Student: The target is transcription antitermination protein NusB from Chromobacterium violaceum, and the binder is an antibody Fv, with each chain numbered sequentially.
Target sequence: MKTARRRAREFAVQGIYEWELNPDRPASLIEKHLRENEYFAKADEALFRSILYGVLKDVELLSAQVGRYYERAEDEVSPVERAVLLMAALELTQSPETPYPVIINEAIEITKTFGGTDGHKFVNGVLDKLAAEVRGDEVLAQKQRRKQD
Starting design, heavy and light chains: VH: EVQLQESGPSLVKPSQTLSLTCSVTGDSVTSKSWSWIRKFPGNKLEYMGYISYNGSTYYHPSLKSRISITRDTSKNQYYLQLNSVTTEDTATYYCASLKLGVWGAGTTVTVSS VL: DIVLTQSPATLSVTPGDSVSLSCRASQSILMDLHWYQQKSHESPRLLIKYAVFRMSGIPSRFSGSGSGTDFTLSINSVETEDFGMYFCQQGDEPPVTFGGGTKLEIK

This is the structural model for those sequences.
Amino acid sequence: MKTARRRAREFAVQGIYEWELNPDRPASLIEKHLRENEYFAKADEALFRSILYGVLKDVELLSAQVGRYYERAEDEVSPVERAVLLMAALELTQSPETPYPVIINEAIEITKTFGGTDGHKFVNGVLDKLAAEVRGDEVLAQKQRRKQD
Amino acid sequence: EVQLQESGPSLVKPSQTLSLTCSVTGDSVTSKSWSWIRKFPGNKLEYMGYISYNGSTYYHPSLKSRISITRDTSKNQYYLQLNSVTTEDTATYYCASLKLGVWGAGTTVTVSS
Amino acid sequence: DIVLTQSPATLSVTPGDSVSLSCRASQSILMDLHWYQQKSHESPRLLIKYAVFRMSGIPSRFSGSGSGTDFTLSINSVETEDFGMYFCQQGDEPPVTFGGGTKLEIK
Repeated sequence: MKTARRRAREFAVQGIYEWELNPDRPASLIEKHLRENEYFAKADEALFRSILYGVLKDVELLSAQVGRYYERAEDEVSPVERAVLLMAALELTQSPETPYPVIINEAIEITKTFGGTDGHKFVNGVLDKLAAEVRGDEVLAQKQRRKQD
Repeated sequence: EVQLQESGPSLVKPSQTLSLTCSVTGDSVTSKSWSWIRKFPGNKLEYMGYISYNGSTYYHPSLKSRISITRDTSKNQYYLQLNSVTTEDTATYYCASLKLGVWGAGTTVTVSS
Repeated sequence: DIVLTQSPATLSVTPGDSVSLSCRASQSILMDLHWYQQKSHESPRLLIKYAVFRMSGIPSRFSGSGSGTDFTLSINSVETEDFGMYFCQQGDEPPVTFGGGTKLEIK
């Protein structure tokens, strides 16, 4: 059973994907379209809005952050992979209350849901490097915790 | 850094065509949608229209019969043309990217005989 | 066209006061409301995007709230550089429209 937060992230990725296809489309029209889905009421609305509008506000900054770690040509990154990467970059940089392993796992699972074969490996590789850059103290603390366990 | 700069005449006679240029630096005119917005005396702002990244245009319905927005990708500029002006077209004209929240400094155009 | 109604038209305050500026939309625009500051002889400065998201470089004393039809820009402890005009703008439905503005002036 999907959690309200997983549903929020899935809808946000769909919204970012819609924006990628038509960057002139108002963000509110994207939300209105997503609200037509009968399961939208089960999503965490605050998280959905935080991700969708946060990404659309800062898409150029977030794109540059993830783009540093592409080990593919930019035209080989699918719109789904890009949408997931933008969402995860937003959460990694702006939601310190959410642990980075949760953010990365959500991105991987959503990529499996919407993406093609092996897209999740690419997403994981990019996000591991980005997390080390922007969540360095947390990454180090997580490694130390694993060693003690 | 994206910067926008308007240029064109400061005085236009009634019934003539107002032509303004926006020079874009720090980004390509084909990478985003670019708007024209004007501010009337009394601080009322009016959205006029945009030219999209793919060259499609949108015009405010009240201006549709006399406005044209075009671009020149080789000069990295986009343009406003407003036909048959009257004194009610006296305003400060801005080019802008609303997506970025970046506006030019504005150019004041007076329509007077 | 979506009408944005800003109130009050003028707000006279002393530096250090905290204030709230209102913008009401004629129909729901969800989060597609943006706040600008414009000082004399300057271009508009985007403060808040999508109702609540403060732009980089904007002081933390500025905050936005609301969704749907009722939106508020709050300035905590007004500073002398904050005096000027404030506009809201919706991007929900064409044409893009602006509010009539609130003038923030020194008492």
Every structure and every outcome we discuss is computed, so a change in binding here is a predicted one, not a measured one.

Student: The first mutant combines heavy p.Ser33Arg with light p.Ser28Gly. Heavy Ser33, in CDR-H1, hydrogen-bonds to target Asp24; light Ser28, in CDR-L1, only brushes target Lys32. Does the pair strengthen, weaken or preserve binding?

Tutor: It weakens it, by a large predicted margin, so the starting design remains the working design. The model no longer places the binder reliably, leaving no new contacts to read. Arg is far bulkier than Ser and may not fit beside Asp24, but the two substitutions aren't separated.

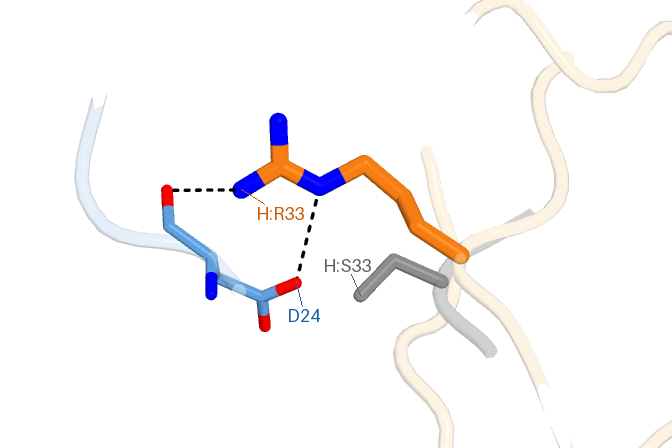
Heavy p.Ser33Arg near target Asp24, with the old side chain in gray, the new one in orange and the target residue in blue. These views use one predicted model apiece and draw its polar contacts as dashes; the text goes by what most predictions agree on, which may be fewer bonds.

Student: Next come heavy p.Lys32Arg and light p.Asp32Glu, both in the first CDR of their chains. Heavy Lys32 forms a salt bridge with target Glu60, and light Asp32 packs against and hydrogen-bonds to target Ser28. Which direction does binding move?

Tutor: Probably nowhere; the prediction is about level, and the working design is unchanged. Arg keeps the salt bridge to Glu60. Glu keeps the Ser28 contacts, adds hydrogen bonds to the backbone of target Ala27 and Ser28, and reaches Pro26. Both substitutions preserve charge, which likely explains the tie.

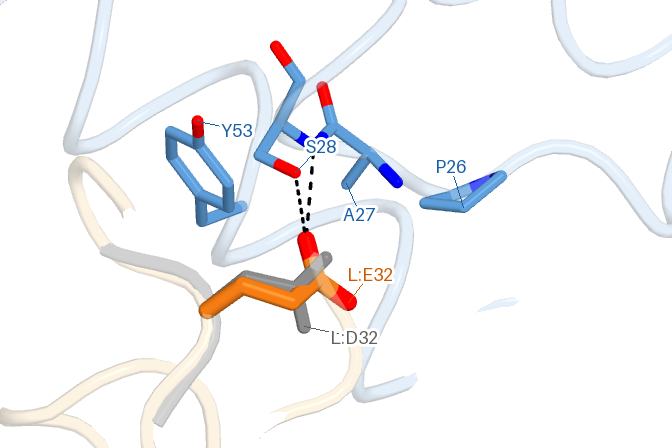
Light p.Asp32Glu, with target Pro26, Ala27, Ser28 and Tyr53.

Student: True or false: a mutant with heavy p.Lys32His and heavy p.Tyr53Ala outperforms the working design? Lys32 pairs with target Glu60, while Tyr53, in CDR-H2, lies against target Pro23 and Asp24.

Tutor: False; it is predicted to underperform badly, and the working design stays. No dependable binding pose emerges, so the new contacts are unknown. Ala is probably too small to replace Tyr's packing, though the His substitution could share the blame.

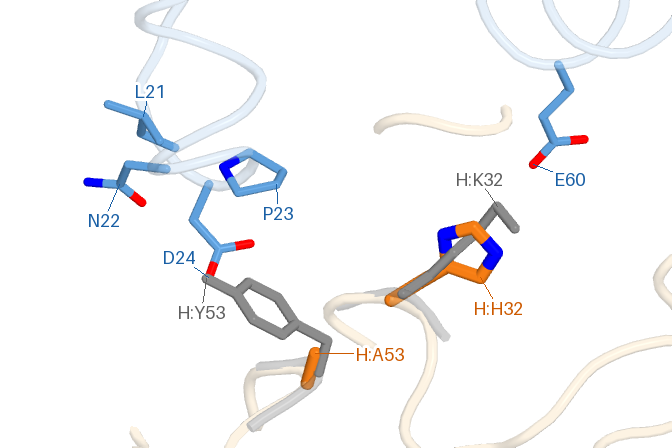
Heavy p.Tyr53Ala and p.Lys32His, with target Leu21, Asn22, Pro23, Asp24 and Glu60.

Student: Say the light chain takes p.Leu30Glu and p.Asp32Val together in CDR-L1. Leu30 packs against target Ser28, Glu31 and Lys32; Asp32 hydrogen-bonds to Ser28. Gain, loss, or no real change?

Tutor: A heavy loss, by prediction, so neither substitution is carried forward. The model can't settle on how this mutant would dock. Val's side chain cannot hydrogen-bond to Ser28 as Asp does, which may contribute, but nothing here isolates it from the new charge at position 30.

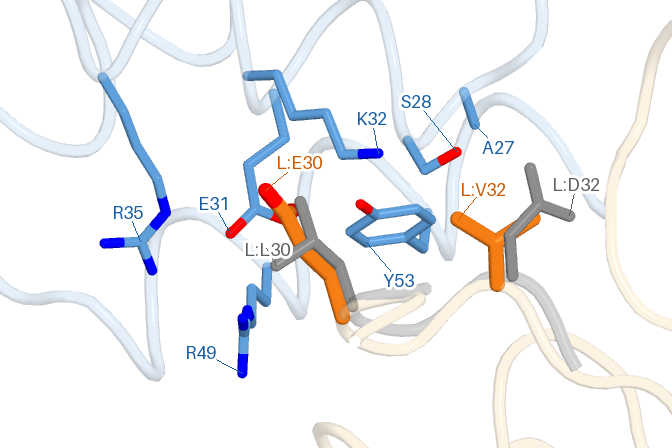
Light p.Leu30Glu and p.Asp32Val, laid onto the earlier design's pose, with target Ala27, Ser28, Glu31, Lys32, Arg35, Arg49 and Tyr53.

Student: Can I order heavy p.Tyr53Asn with light p.Met31Asp without worrying about losing binding? Heavy Tyr53 covers target Pro23 and Asp24, and light Met31, in CDR-L1, packs against target Arg49 and Tyr53.

Tutor: No, binding likely drops, and sharply. The working design stands. Again the predicted placement is too uncertain to yield contacts. Both replacements are smaller and more polar than the residues they displace, so lost packing is a reasonable suspicion on either chain.

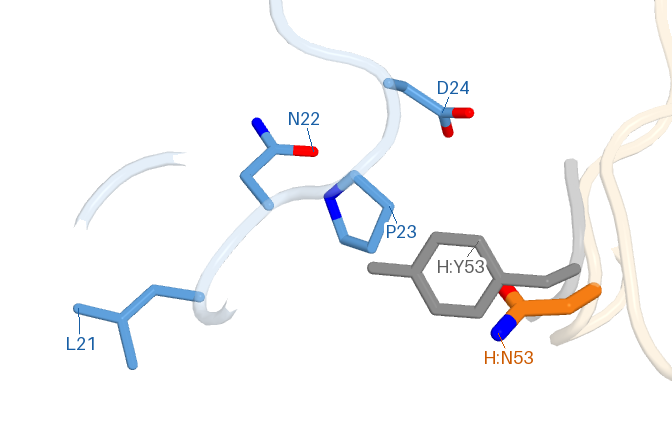
Heavy p.Tyr53Asn, laid onto the earlier design's pose, with target Leu21, Asn22, Pro23 and Asp24.

Student: Would heavy p.Lys99Gln plus light p.Val96Thr compromise the binder's grip? Heavy Lys99, in CDR-H3, hydrogen-bonds to the backbone of target Pro23. Light Val96, in CDR-L3, has no steady contact with the target.

Tutor: Unlikely; the grip is predicted to tighten, and this mutant becomes the working design. Gln99 loses that hydrogen bond and only grazes target Trp19, while Thr96 still makes no steady contact. Elsewhere, heavy Asp27 no longer sits close to target Glu60. Easing that like-charge clash may help, but the contacts don't settle the cause.

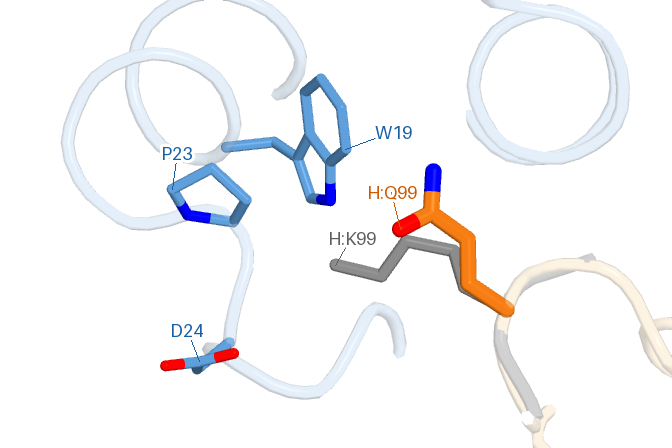
Heavy p.Lys99Gln, with target Trp19, Pro23 and Asp24.

Student: Now light p.Tyr50Leu, in CDR-L2, with light p.Asp92His, in CDR-L3. Tyr50 packs against target Ala27, Tyr53, Leu56 and Lys57. Asp92 contacts Ser28 through packing and a hydrogen bond, and forms a salt bridge with target Lys32. Stronger, weaker or preserved?

Tutor: Much weaker, by this estimate, so the working design keeps Tyr50 and Asp92. The mutant has no trustworthy docked arrangement. His cannot supply Asp's negative charge opposite Lys32, a plausible part of the loss, but the Leu substitution may matter just as much.

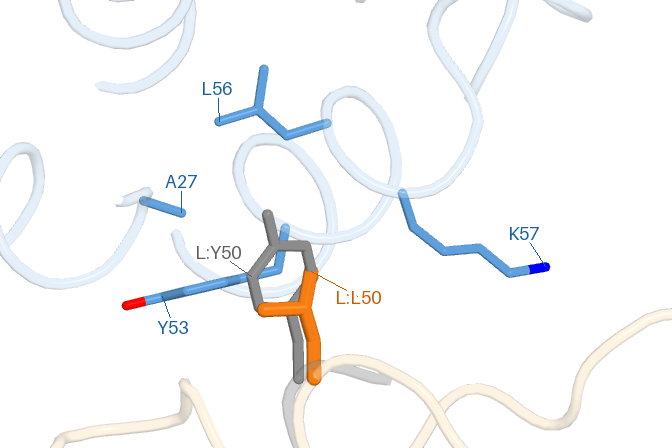
Light p.Tyr50Leu, with target Ala27, Tyr53, Leu56 and Lys57.

Student: If the working design acquires heavy p.Ser33Thr and p.Ser52Thr, which way does binding move? Ser33 and Ser52, in CDR-H1 and CDR-H2, each hydrogen-bond to target Asp24.

Tutor: Downward, most likely, and a long way; the working design stays put. Thr33 keeps its hydrogen bond in the model, but Thr52 merely packs against Asp24, and neighbouring heavy Tyr53 loses its own contact with Asp24. The extra bulk of Thr may disturb this tight spot, even though the hydroxyl groups remain.

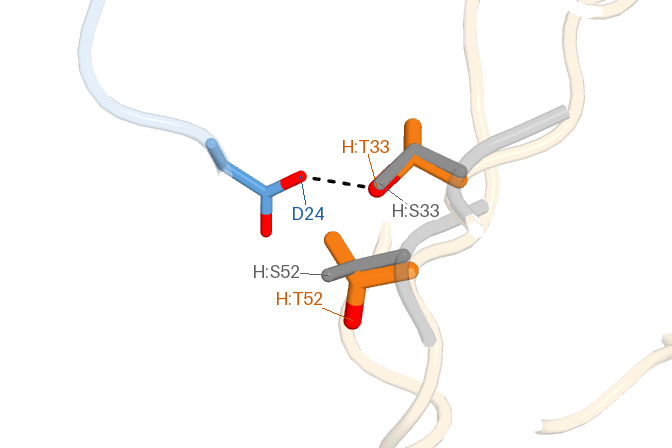
Heavy p.Ser33Thr and p.Ser52Thr, with target Asp24.

Student: True or false: heavy p.Tyr53Arg with light p.Pro94Asp outperforms the working design? Tyr53 packs against target Pro23 and Asp24; light Pro94, in CDR-L3, has no steady target contact.

Tutor: True, it is predicted to outperform it, and both substitutions are carried forward. Arg53 still packs against Pro23 and now forms a salt bridge with Asp24, although heavy Ser52 loses its hydrogen bond there. Asp94 makes no steady contact. The new charge pairing is the likeliest visible reason, though the two substitutions are untested apart.

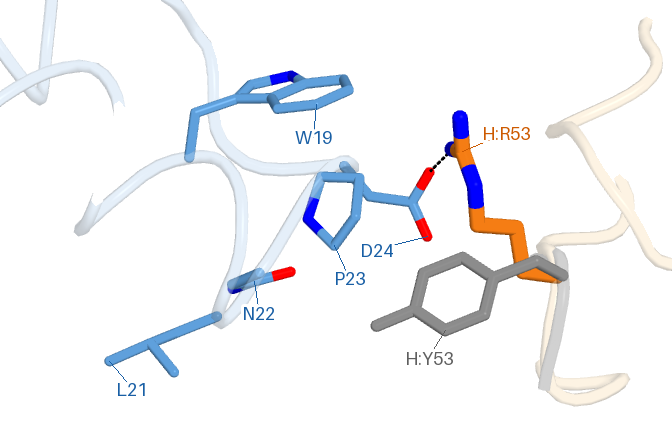
Heavy p.Tyr53Arg, with target Trp19, Leu21, Asn22, Pro23 and Asp24.

Student: Suppose we engineer in heavy p.Gln99Arg and light p.Asp32Glu. Gln99 lies loosely near target Trp19, Val59 and Glu60; Asp32 packs against Ser28 and hydrogen-bonds to its side chain and backbone. Gain, loss, or no real change?

Tutor: No real change is predicted, so the working design keeps Gln99 and Asp32. Arg99 gains a salt bridge with Glu60 and a hydrogen bond to the backbone of target Leu56. Glu32 keeps the Ser28 contacts and adds the backbone of Ala27. Why these additions bring no net gain isn't clear from the contacts.

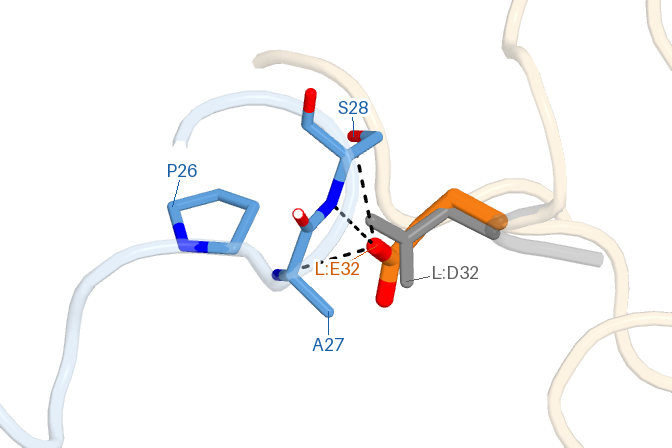
Light p.Asp32Glu, with target Pro26, Ala27 and Ser28.

Student: Can I order light p.Lys49Leu with light p.Tyr50His safely? Lys49, a framework residue, packs against target Lys57, and Tyr50 spans Ala27, Tyr53, Leu56 and Lys57.

Tutor: No, binding likely falls a great deal, and the working design is retained. Leu49 still packs against Lys57, but His50 reaches only Ala27 and Tyr53. Light Asp32 and Phe53 each lose a contact, and heavy Asp27 is again close to Glu60. His is smaller than Tyr, which may explain its reduced coverage.

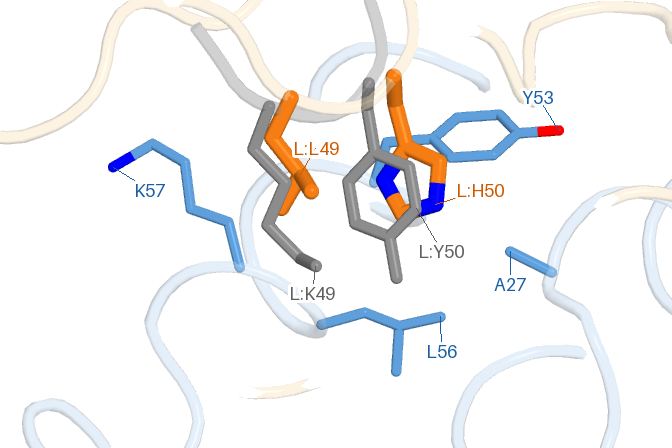
Light p.Tyr50His and p.Lys49Leu, with target Ala27, Tyr53, Leu56 and Lys57.

Student: Would light p.Leu30Ala and p.Gly91Ser compromise the binder's grip? Leu30 packs against target Ser28, Glu31 and Lys32, while Gly91, in CDR-L3, is only marginally in contact with target Pro26.

Tutor: Yes, severely, according to the prediction, so the working design doesn't change. Ala30 retains just a faint contact with Ser28; Ser91 touches Pro26 as lightly as Gly did. Ala's small side chain probably gives up Leu's packing, making position 30 the leading suspect, not a proven one.

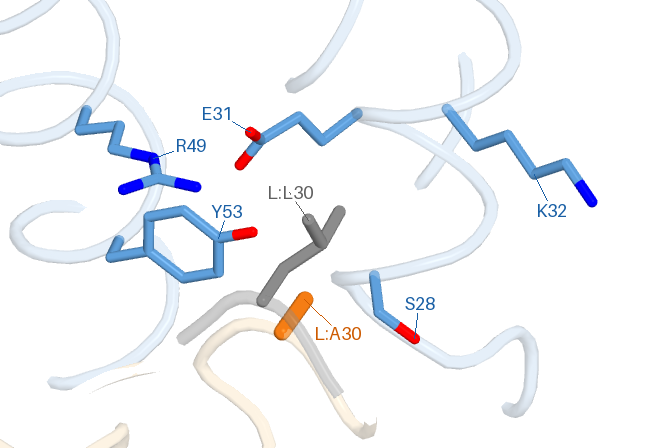
Light p.Leu30Ala, with target Ser28, Glu31, Lys32, Arg49 and Tyr53.

Student: What about heavy p.Arg53Lys with heavy p.Gln99Val? Arg53 packs against Pro23 and pairs with Asp24. Gln99 has only light contacts with Trp19, Val59 and Glu60. Does binding strengthen, weaken or hold?

Tutor: It weakens, by this estimate, and the working design keeps Arg53 and Gln99. Lys53 has the same positive charge but only skims Pro23 and Asp24 in the model, and Val99 has no steady contact. Heavy Asp27 also returns to Glu60's vicinity. Charge alone apparently doesn't secure the Asp24 contact, though Val99 may contribute to the loss.

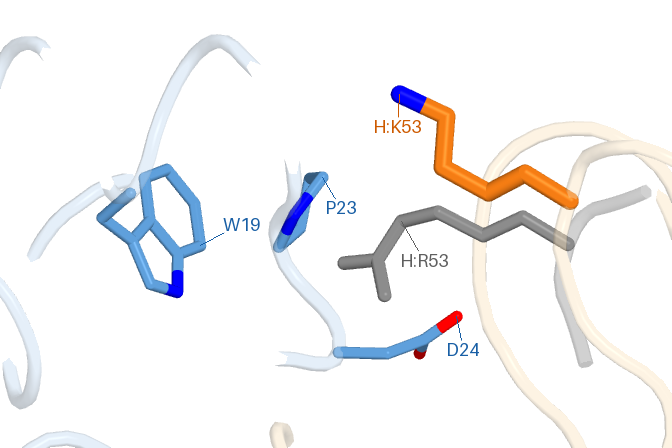
Heavy p.Arg53Lys, with target Trp19, Pro23 and Asp24.

Student: Consider light p.Asp32Glu again, now with light p.Val52Ser. Asp32 contacts Ser28 by packing and hydrogen bonds; Val52, in CDR-L2, has no steady target contact. Which direction?

Tutor: Upward, most likely; this mutant becomes the working design. Glu32 keeps the Ser28 contacts and adds a hydrogen bond to the backbone of Ala27, while Ser52 still makes no steady contact. The longer acidic side chain may help, but it only tied in two earlier pairings, so the gain can't be assigned to it alone.

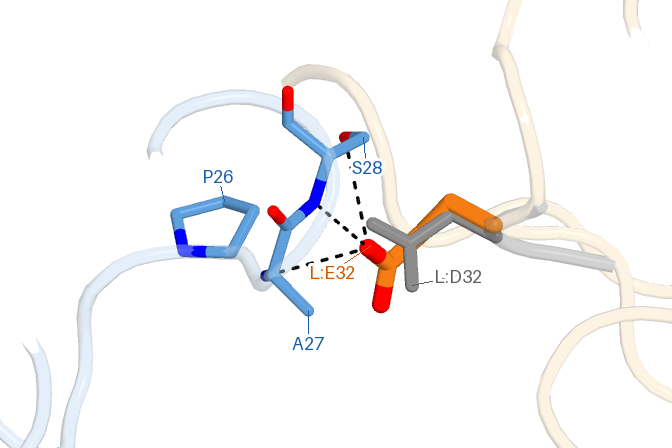
Light p.Asp32Glu, with target Pro26, Ala27 and Ser28.

Student: True or false: heavy p.Arg53His with light p.Phe53Tyr beats the working design? Arg53 packs against Pro23 and Asp24 and forms the Asp24 salt bridge. Light Phe53, in CDR-L2, covers target Ser50, Tyr53, Gly54 and Lys57.

Tutor: False; it is predicted to underperform, and the working design is kept. His53 retains only Pro23, and light Tyr53 retains Tyr53 and Lys57 on the target but loses Ser50 and Gly54. Losing the salt bridge is a likely contributor, with the light-chain change not ruled out.

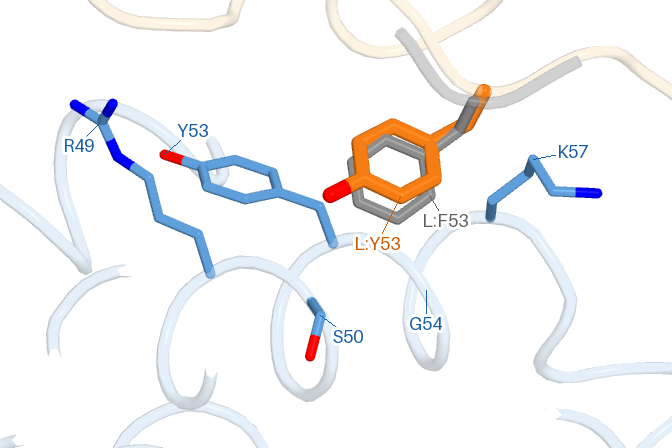
Light p.Phe53Tyr, with target Arg49, Ser50, Tyr53, Gly54 and Lys57.

Student: Which design stands as the overall best?

Tutor: The one carrying heavy Arg53 and Gln99 with light Glu32, Ser52, Asp94 and Thr96. It is predicted to bind far better than the start, with a confidently modelled interface.
Final design, heavy and light chains: VH: EVQLQESGPSLVKPSQTLSLTCSVTGDSVTSKSWSWIRKFPGNKLEYMGYISRNGSTYYHPSLKSRISITRDTSKNQYYLQLNSVTTEDTATYYCASLQLGVWGAGTTVTVSS VL: DIVLTQSPATLSVTPGDSVSLSCRASQSILMELHWYQQKSHESPRLLIKYASFRMSGIPSRFSGSGSGTDFTLSINSVETEDFGMYFCQQGDEDPTTFGGGTKLEIK

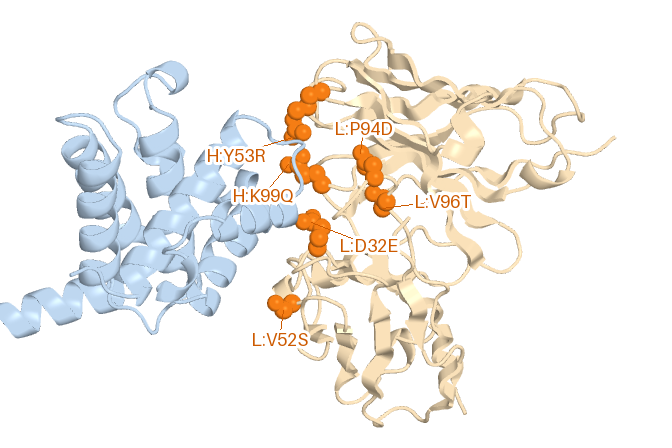
The whole final complex, with the target in pale blue, the binder in pale orange and the side chains that differ from the start as orange spheres.

Student: So what does this target want from a binder?

Tutor: On the heavy chain, the predictions favor Arg at position 53, packing against Pro23 and pairing with Asp24; Ala, Asn, Lys and His all appear in losing pairs. Keep Ser at 33 and 52, since added bulk there accompanies large losses. Keep a positive charge at 32 for Glu60: Arg ties with Lys, while His appears in a large loss. At 99, Gln is favored over the original Lys, but only as part of a pair, and an extra salt bridge from Arg brings no net gain.

On the light chain, keep Leu30 and Met31 for packing, and an acidic residue at 32 for Ser28, with Glu at least matching Asp. Tyr50 and Phe53 provide broad aromatic coverage around target Tyr53 and Lys57, and Asp92 answers Lys32. Avoid trimming these packing residues or swapping the acids for neutral side chains. Most substitutions came in pairs, so these are preferences to test one at a time, not settled rules.